Researcher: The target is a HigB family toxin from a type II toxin-antitoxin system in Pseudomonadota.

Target sequence: MTHIISYGSISAFIKKHPGSKTSLNTWYQLTSKNNFPNYNALKEIFPSADVVKNDKGVSLTVFNIHGNKYRLIAAIHYNRNKLYIREILTHDEYDKGKWKSN

Starting nanobody: QVQLQESGGGLVQAGGSLRLSCAVSGSTVSRLIMDWYRQAPGKQRELVASLNTAGRTNYADSVKGRFTITRDNAKNTVYLQMNSLKPEDTAVYYCHAMKIRSLDNLDADFYWGQGTQVTVSS

The predicted pose of the binder on its target:
């Protein structure tokens, strides 16, 4: 089972964006119930997940939440079954690209 | 509406075995992601076992090799076989169901049972 770090960011985002609640809870439940040995295994559960790079060249994984309304950006350590939530953003915030310099 | 009814909890000695049952109504059990959670006094509820719609199982490290989740589609029931029980397995055990409505939208419904007490004595 995958260990998800920074669950508090989910709660904070749901408080600010209540319409994200079901999709974020669904994302959390699906993620925590599974082991992901690699990106291909992740794509079997989350077909819309994509790999992106920040300005430092770090590979991050982006999940679509509630269709295309929100993005969850994570650092995934497949070898340790750990997922770090980096940011949860609206579509507009993601497109502005400020997450790349954090 | 999906409803879940646990049974089979009780008092058992360390090293013993117990089988929990979760009877499902309101949906075919094979269409649901079925889980067992547990909550010990003063602790957070933790996922111990999960069985997806394709039959794939996943377990918490603390129970791996000792607990087995299974599904009986004819009885519309999920089981948790608990072997080699330890005092630290003492908890209220909850059946949980997740019904995916849309994977693309990550849209799902969640259902909880009432819980059944398992007490493991030394």

Modeller: All structures and binding effects here are predictions, not measurements, and may be mistaken.

Researcher: Numbering each chain sequentially, what does S50G in the nanobody's CDR2 do?

Modeller: Predicted affinity decreases sharply. Serine packs against target K33, whereas glycine makes no steady contact, and binder I33 loses that lysine too. The small side chain probably helps seat K33.

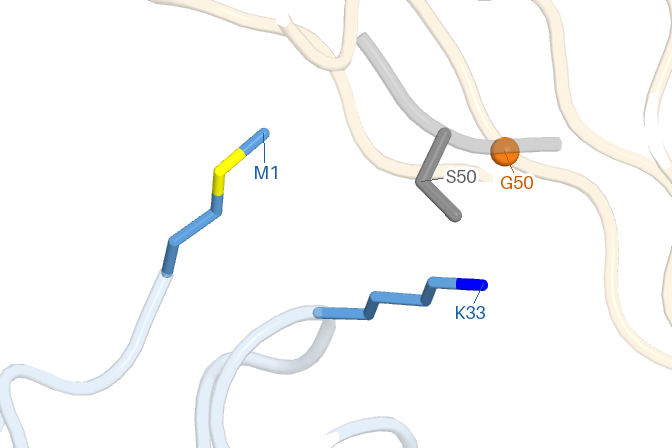
S50G near target M1 and K33, with the old side chain gray, the new one orange and target residues blue. Throughout, dashed lines are the polar contacts of just the one model drawn; the text counts only contacts that most of the models share.

Researcher: And A108L, in CDR3?

Modeller: It brings a large decrease in predicted affinity. Alanine rests against target T26, in a helix. Leucine may crowd that spot, but the variant has no reliable pose to confirm this.

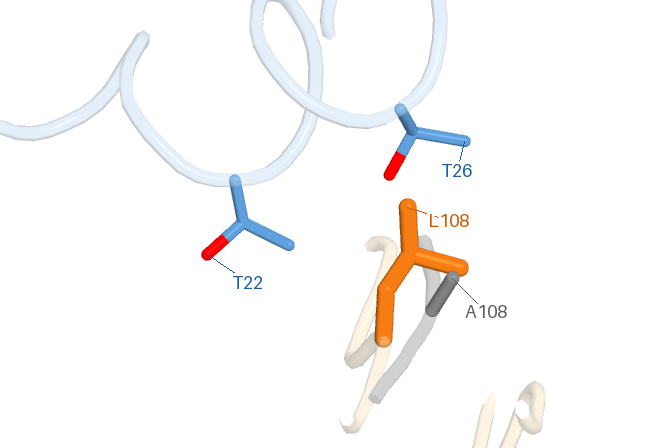
A108L laid onto the earlier pose, with target T22 and T26.

Researcher: What about N105Y, in the same loop?

Modeller: Predicted affinity is about the same. Tyrosine keeps the backbone hydrogen bond to target S23 and adds packing on H66 and G67. Losses elsewhere, including binder L103 against target P47, may offset that. The starting design remains the baseline.

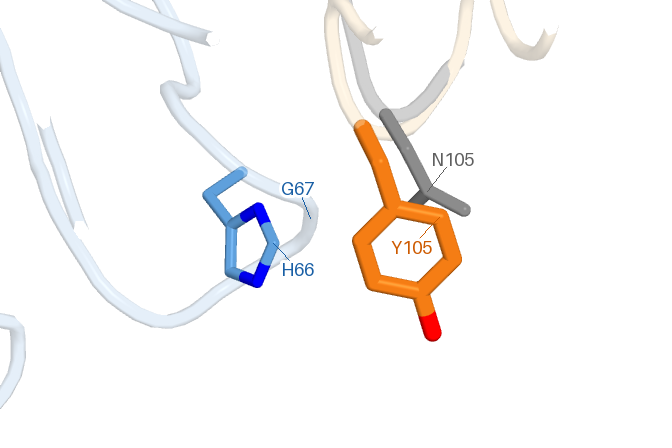
N105Y beside target H66 and G67.

Researcher: Suppose Y59V in CDR2 is combined with L106N and D107L in CDR3.

Modeller: There is little change in predicted affinity. Positions 59 and 107 only graze the target before and after. Asparagine at 106 gives up leucine's packing on target W27 and F46 but hydrogen-bonds to the H66 backbone, possibly an even trade. None is kept.

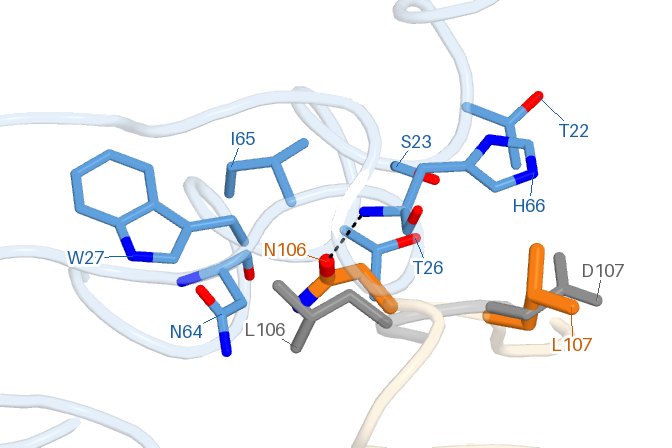
L106N and D107L with target T22, S23, T26, W27 and H66.

Researcher: How does N58Y fare in CDR2?

Modeller: Predicted affinity decreases. Asparagine packs on target M1 and K33 and hydrogen-bonds to N35 and the K33 backbone. Tyrosine retains only the M1 contact, and binder I33 and D35 also lose packing on K33. The ring seems too bulky here.

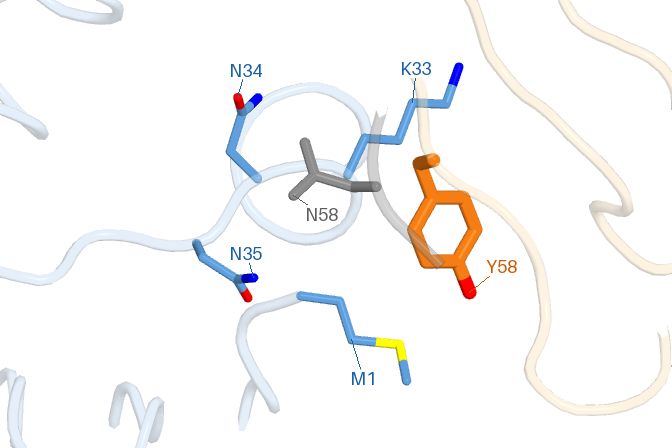
N58Y with target M1, K33, N34 and N35.

Researcher: What happens with S50R plus the CDR3 edits L106F and F110Q?

Modeller: The predicted affinity decreases greatly, with no dependable pose. The original residues pack on target K33, the hydrophobic patch around W27, and T26 and Q29, respectively. Arginine could repel K33, but no single edit can be blamed.

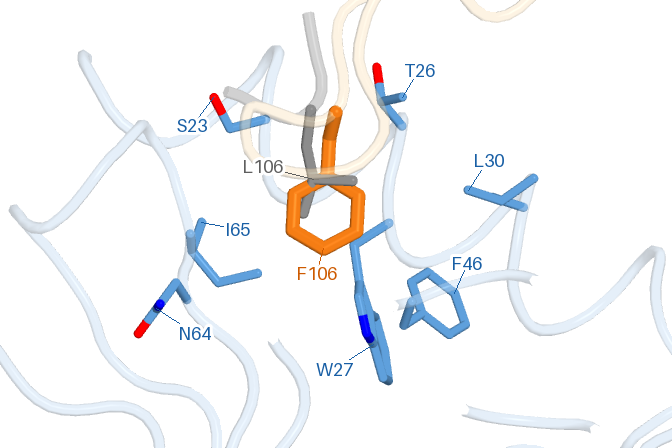
L106F among target S23, T26, W27, F46 and I65.

Researcher: And N58S?

Modeller: Predicted affinity increases, making this the baseline. Serine loses the bond to target N35 but keeps the M1 packing and the K33 backbone bond. Binder N52 gains a hydrogen bond to target N34, and binder R56 a salt bridge to E44. A smaller polar residue may let CDR2 settle better.

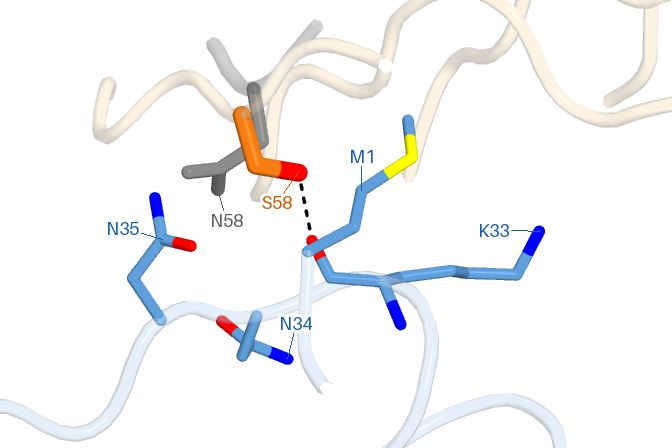
N58S with target M1, K33, N34 and N35.

Researcher: On that baseline, what does N105L do?

Modeller: It increases predicted affinity and is carried forward. The backbone bond to target S23 stays, and leucine adds nonpolar packing against H66. Tyrosine also reaches H66, without benefit on the earlier baseline, so that contact alone doesn't explain the gain.

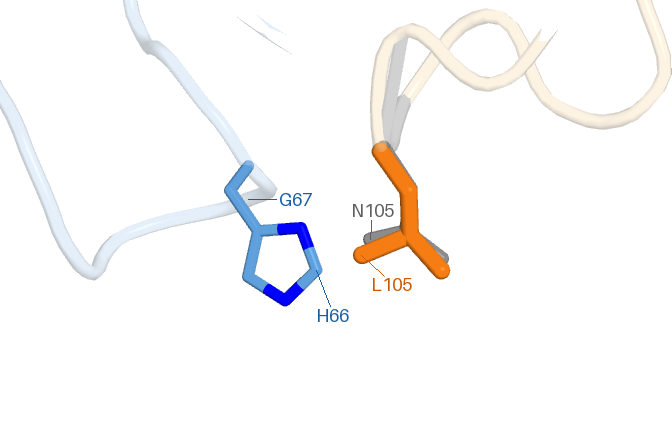
N105L beside target H66 and G67.

Researcher: What about its neighbor, with D104A?

Modeller: Predicted affinity holds steady, and the baseline stays. Both residues hydrogen-bond to target G67 backbone to backbone, which suggests the acidic side chain is dispensable.

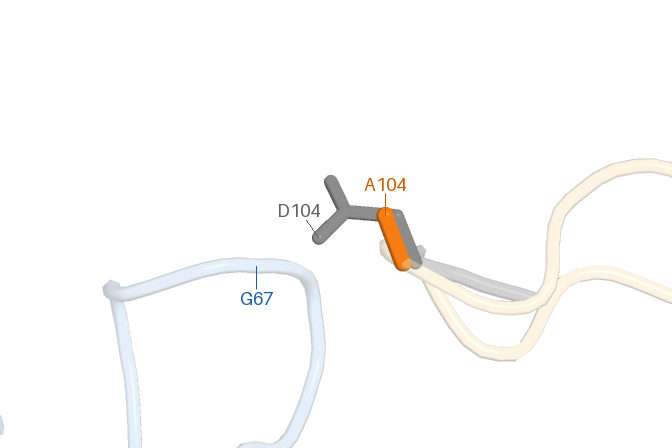
D104A beside target G67.

Researcher: Take D35Y in CDR1 together with A108L and F110Y.

Modeller: A steep decrease in predicted affinity follows. Tyrosine at 35 still packs on target K33 and bonds to N34, but the salt bridge is gone, as are hydrogen bonds to K33 from binder Y37 and S58. L108 packs on target T26 and L30, while position 110 stays against Q29. The lost charge pair is a plausible cause, though A108L is also harmful alone.

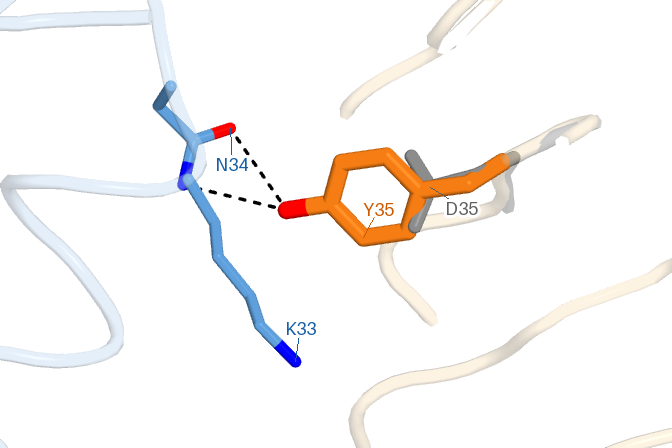
D35Y with target K33 and N34, the old binder laid onto the new pose.

Researcher: How does L106N do by itself?

Modeller: It leaves predicted affinity much as it was, so leucine stays. Packing on target W27, F46 and I65 disappears, the backbone bond to T26 survives, and a bond to the H66 backbone forms. That polar contact may compensate for the hydrophobic ones.

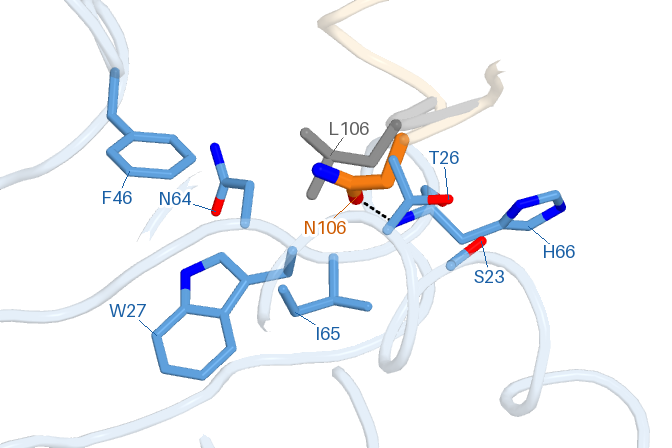
L106N with target S23, T26, W27, F46, I65 and H66.

Researcher: What if A54R in CDR2 comes with D104A and D107L?

Modeller: Predicted affinity increases, and all three enter the baseline. Arginine packs on target E44, where alanine had no steady contact. Leucine at 107 packs on T22, which aspartate only brushed, and A104 keeps the G67 backbone bond. Added packing and fewer negative charges could both help, but the credit can't be divided.

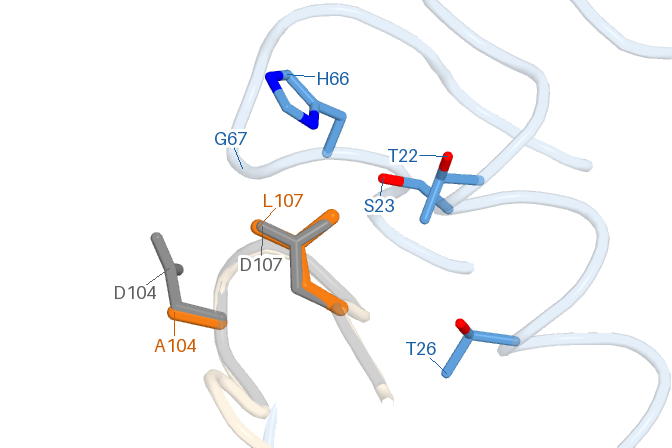
D107L and D104A with target T22, S23, T26, H66 and G67.

Researcher: Then R54K?

Modeller: Predicted affinity is essentially unchanged, and arginine stays. Lysine keeps the positive charge but has no steady contact, so packing on target E44 from this position appears to matter little.

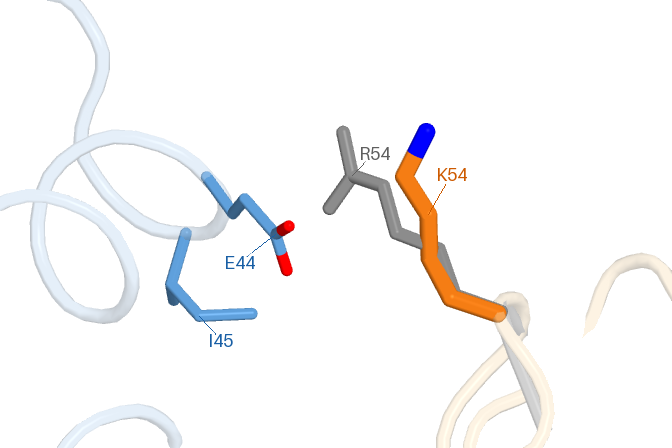
R54K near target E44 and I45.

Researcher: What does S50E give?

Modeller: A large decrease in predicted affinity. Serine packs on target K33, and although glutamate could in principle pair with lysine, no credible pose emerges. Along with the glycine result, this suggests a site needing a close fit.

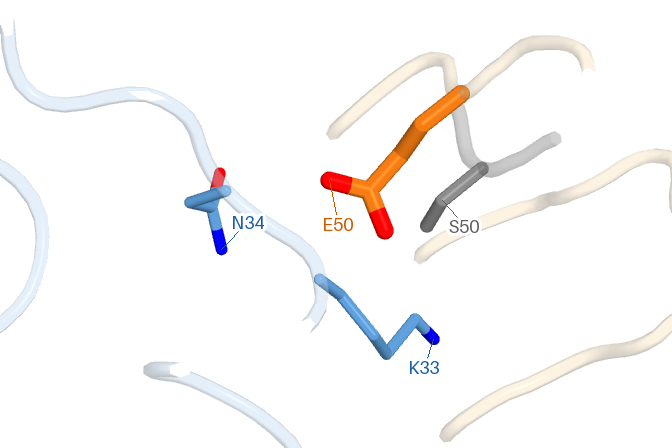
S50E near target K33 and N34.

Researcher: And D35Q?

Modeller: Predicted affinity decreases steeply. Neutral glutamine trades the salt bridge and packing with target K33 for a bond to its backbone. The pose shifts, and framework residues Y37 and L47 lose their K33 contacts. The aspartate probably anchors that lysine.

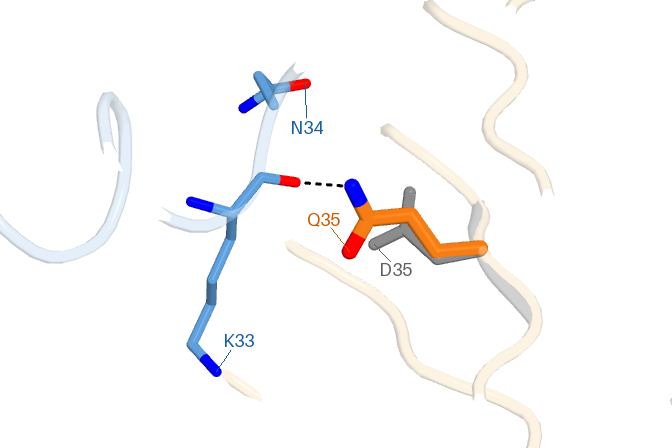
D35Q with target K33 and N34, the old binder laid onto the new pose.

Researcher: How about I33D in CDR1, with S50D and S58M?

Modeller: Together they greatly decrease predicted affinity. Both aspartates form salt bridges with target K33, which isoleucine only skimmed and serine at 50 packed against. Methionine packs on target M1, N34 and N35 but drops the K33 backbone bond. Binder Y37, N52 and R56 lose polar contacts too. Crowding acids around one lysine may be costly, though no edit is isolated.

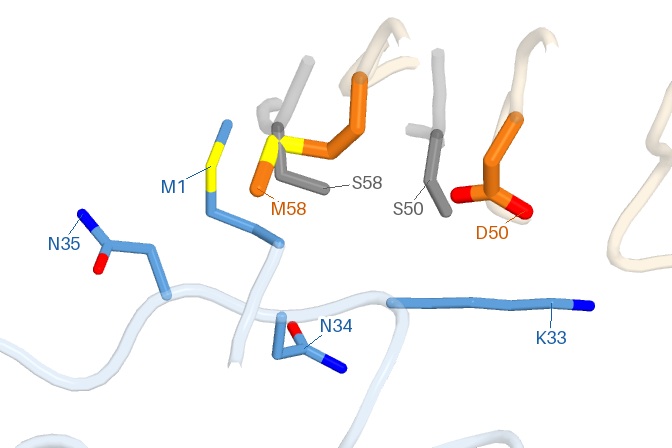
S58M and S50D with target M1, K33, N34 and N35.

Researcher: Which design is best overall?

Modeller: The one carrying A54R, N58S, D104A, N105L and D107L. Its modelled interface is confident, and predicted affinity increases greatly over the start.

Final sequence: QVQLQESGGGLVQAGGSLRLSCAVSGSTVSRLIMDWYRQAPGKQRELVASLNTRGRTSYADSVKGRFTITRDNAKNTVYLQMNSLKPEDTAVYYCHAMKIRSLALLLADFYWGQGTQVTVSS

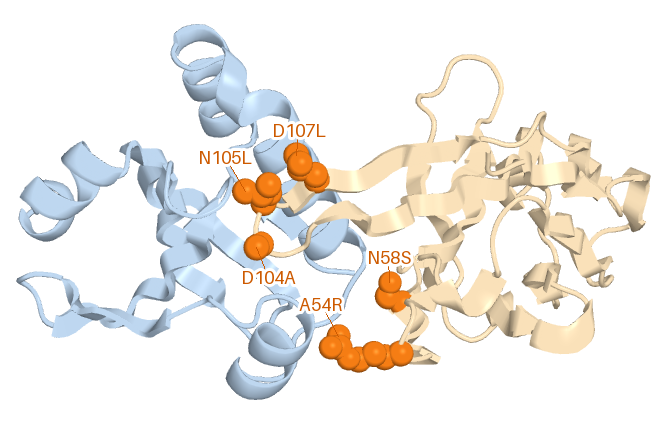
The final complex, with the target pale blue, the binder pale orange and side chains that differ from the start as orange spheres.

Researcher: What does this target want from a binder?

Modeller: The predictions favor a close fit around target K33: aspartate at binder 35 for the salt bridge, Y37 for a hydrogen bond, L47 for packing, and small polar serines at 50 and 58. Nearby, binder N52 bonds to target N34 and R56 pairs with E44.

In CDR3, they favor nonpolar M98, I100 and F110 against the target helix bearing T26, Q29 and L30, with backbone hydrogen bonds from binder 104 to 106. Leucine suits 105, position 106 accepts leucine or asparagine, and 104 needs no acid. R54 and L107 are supported only as part of a combined edit.

They argue against removing the charge at 35, replacing serine at 50, putting bulky side chains at 58 or 108, and piling extra acids around target K33.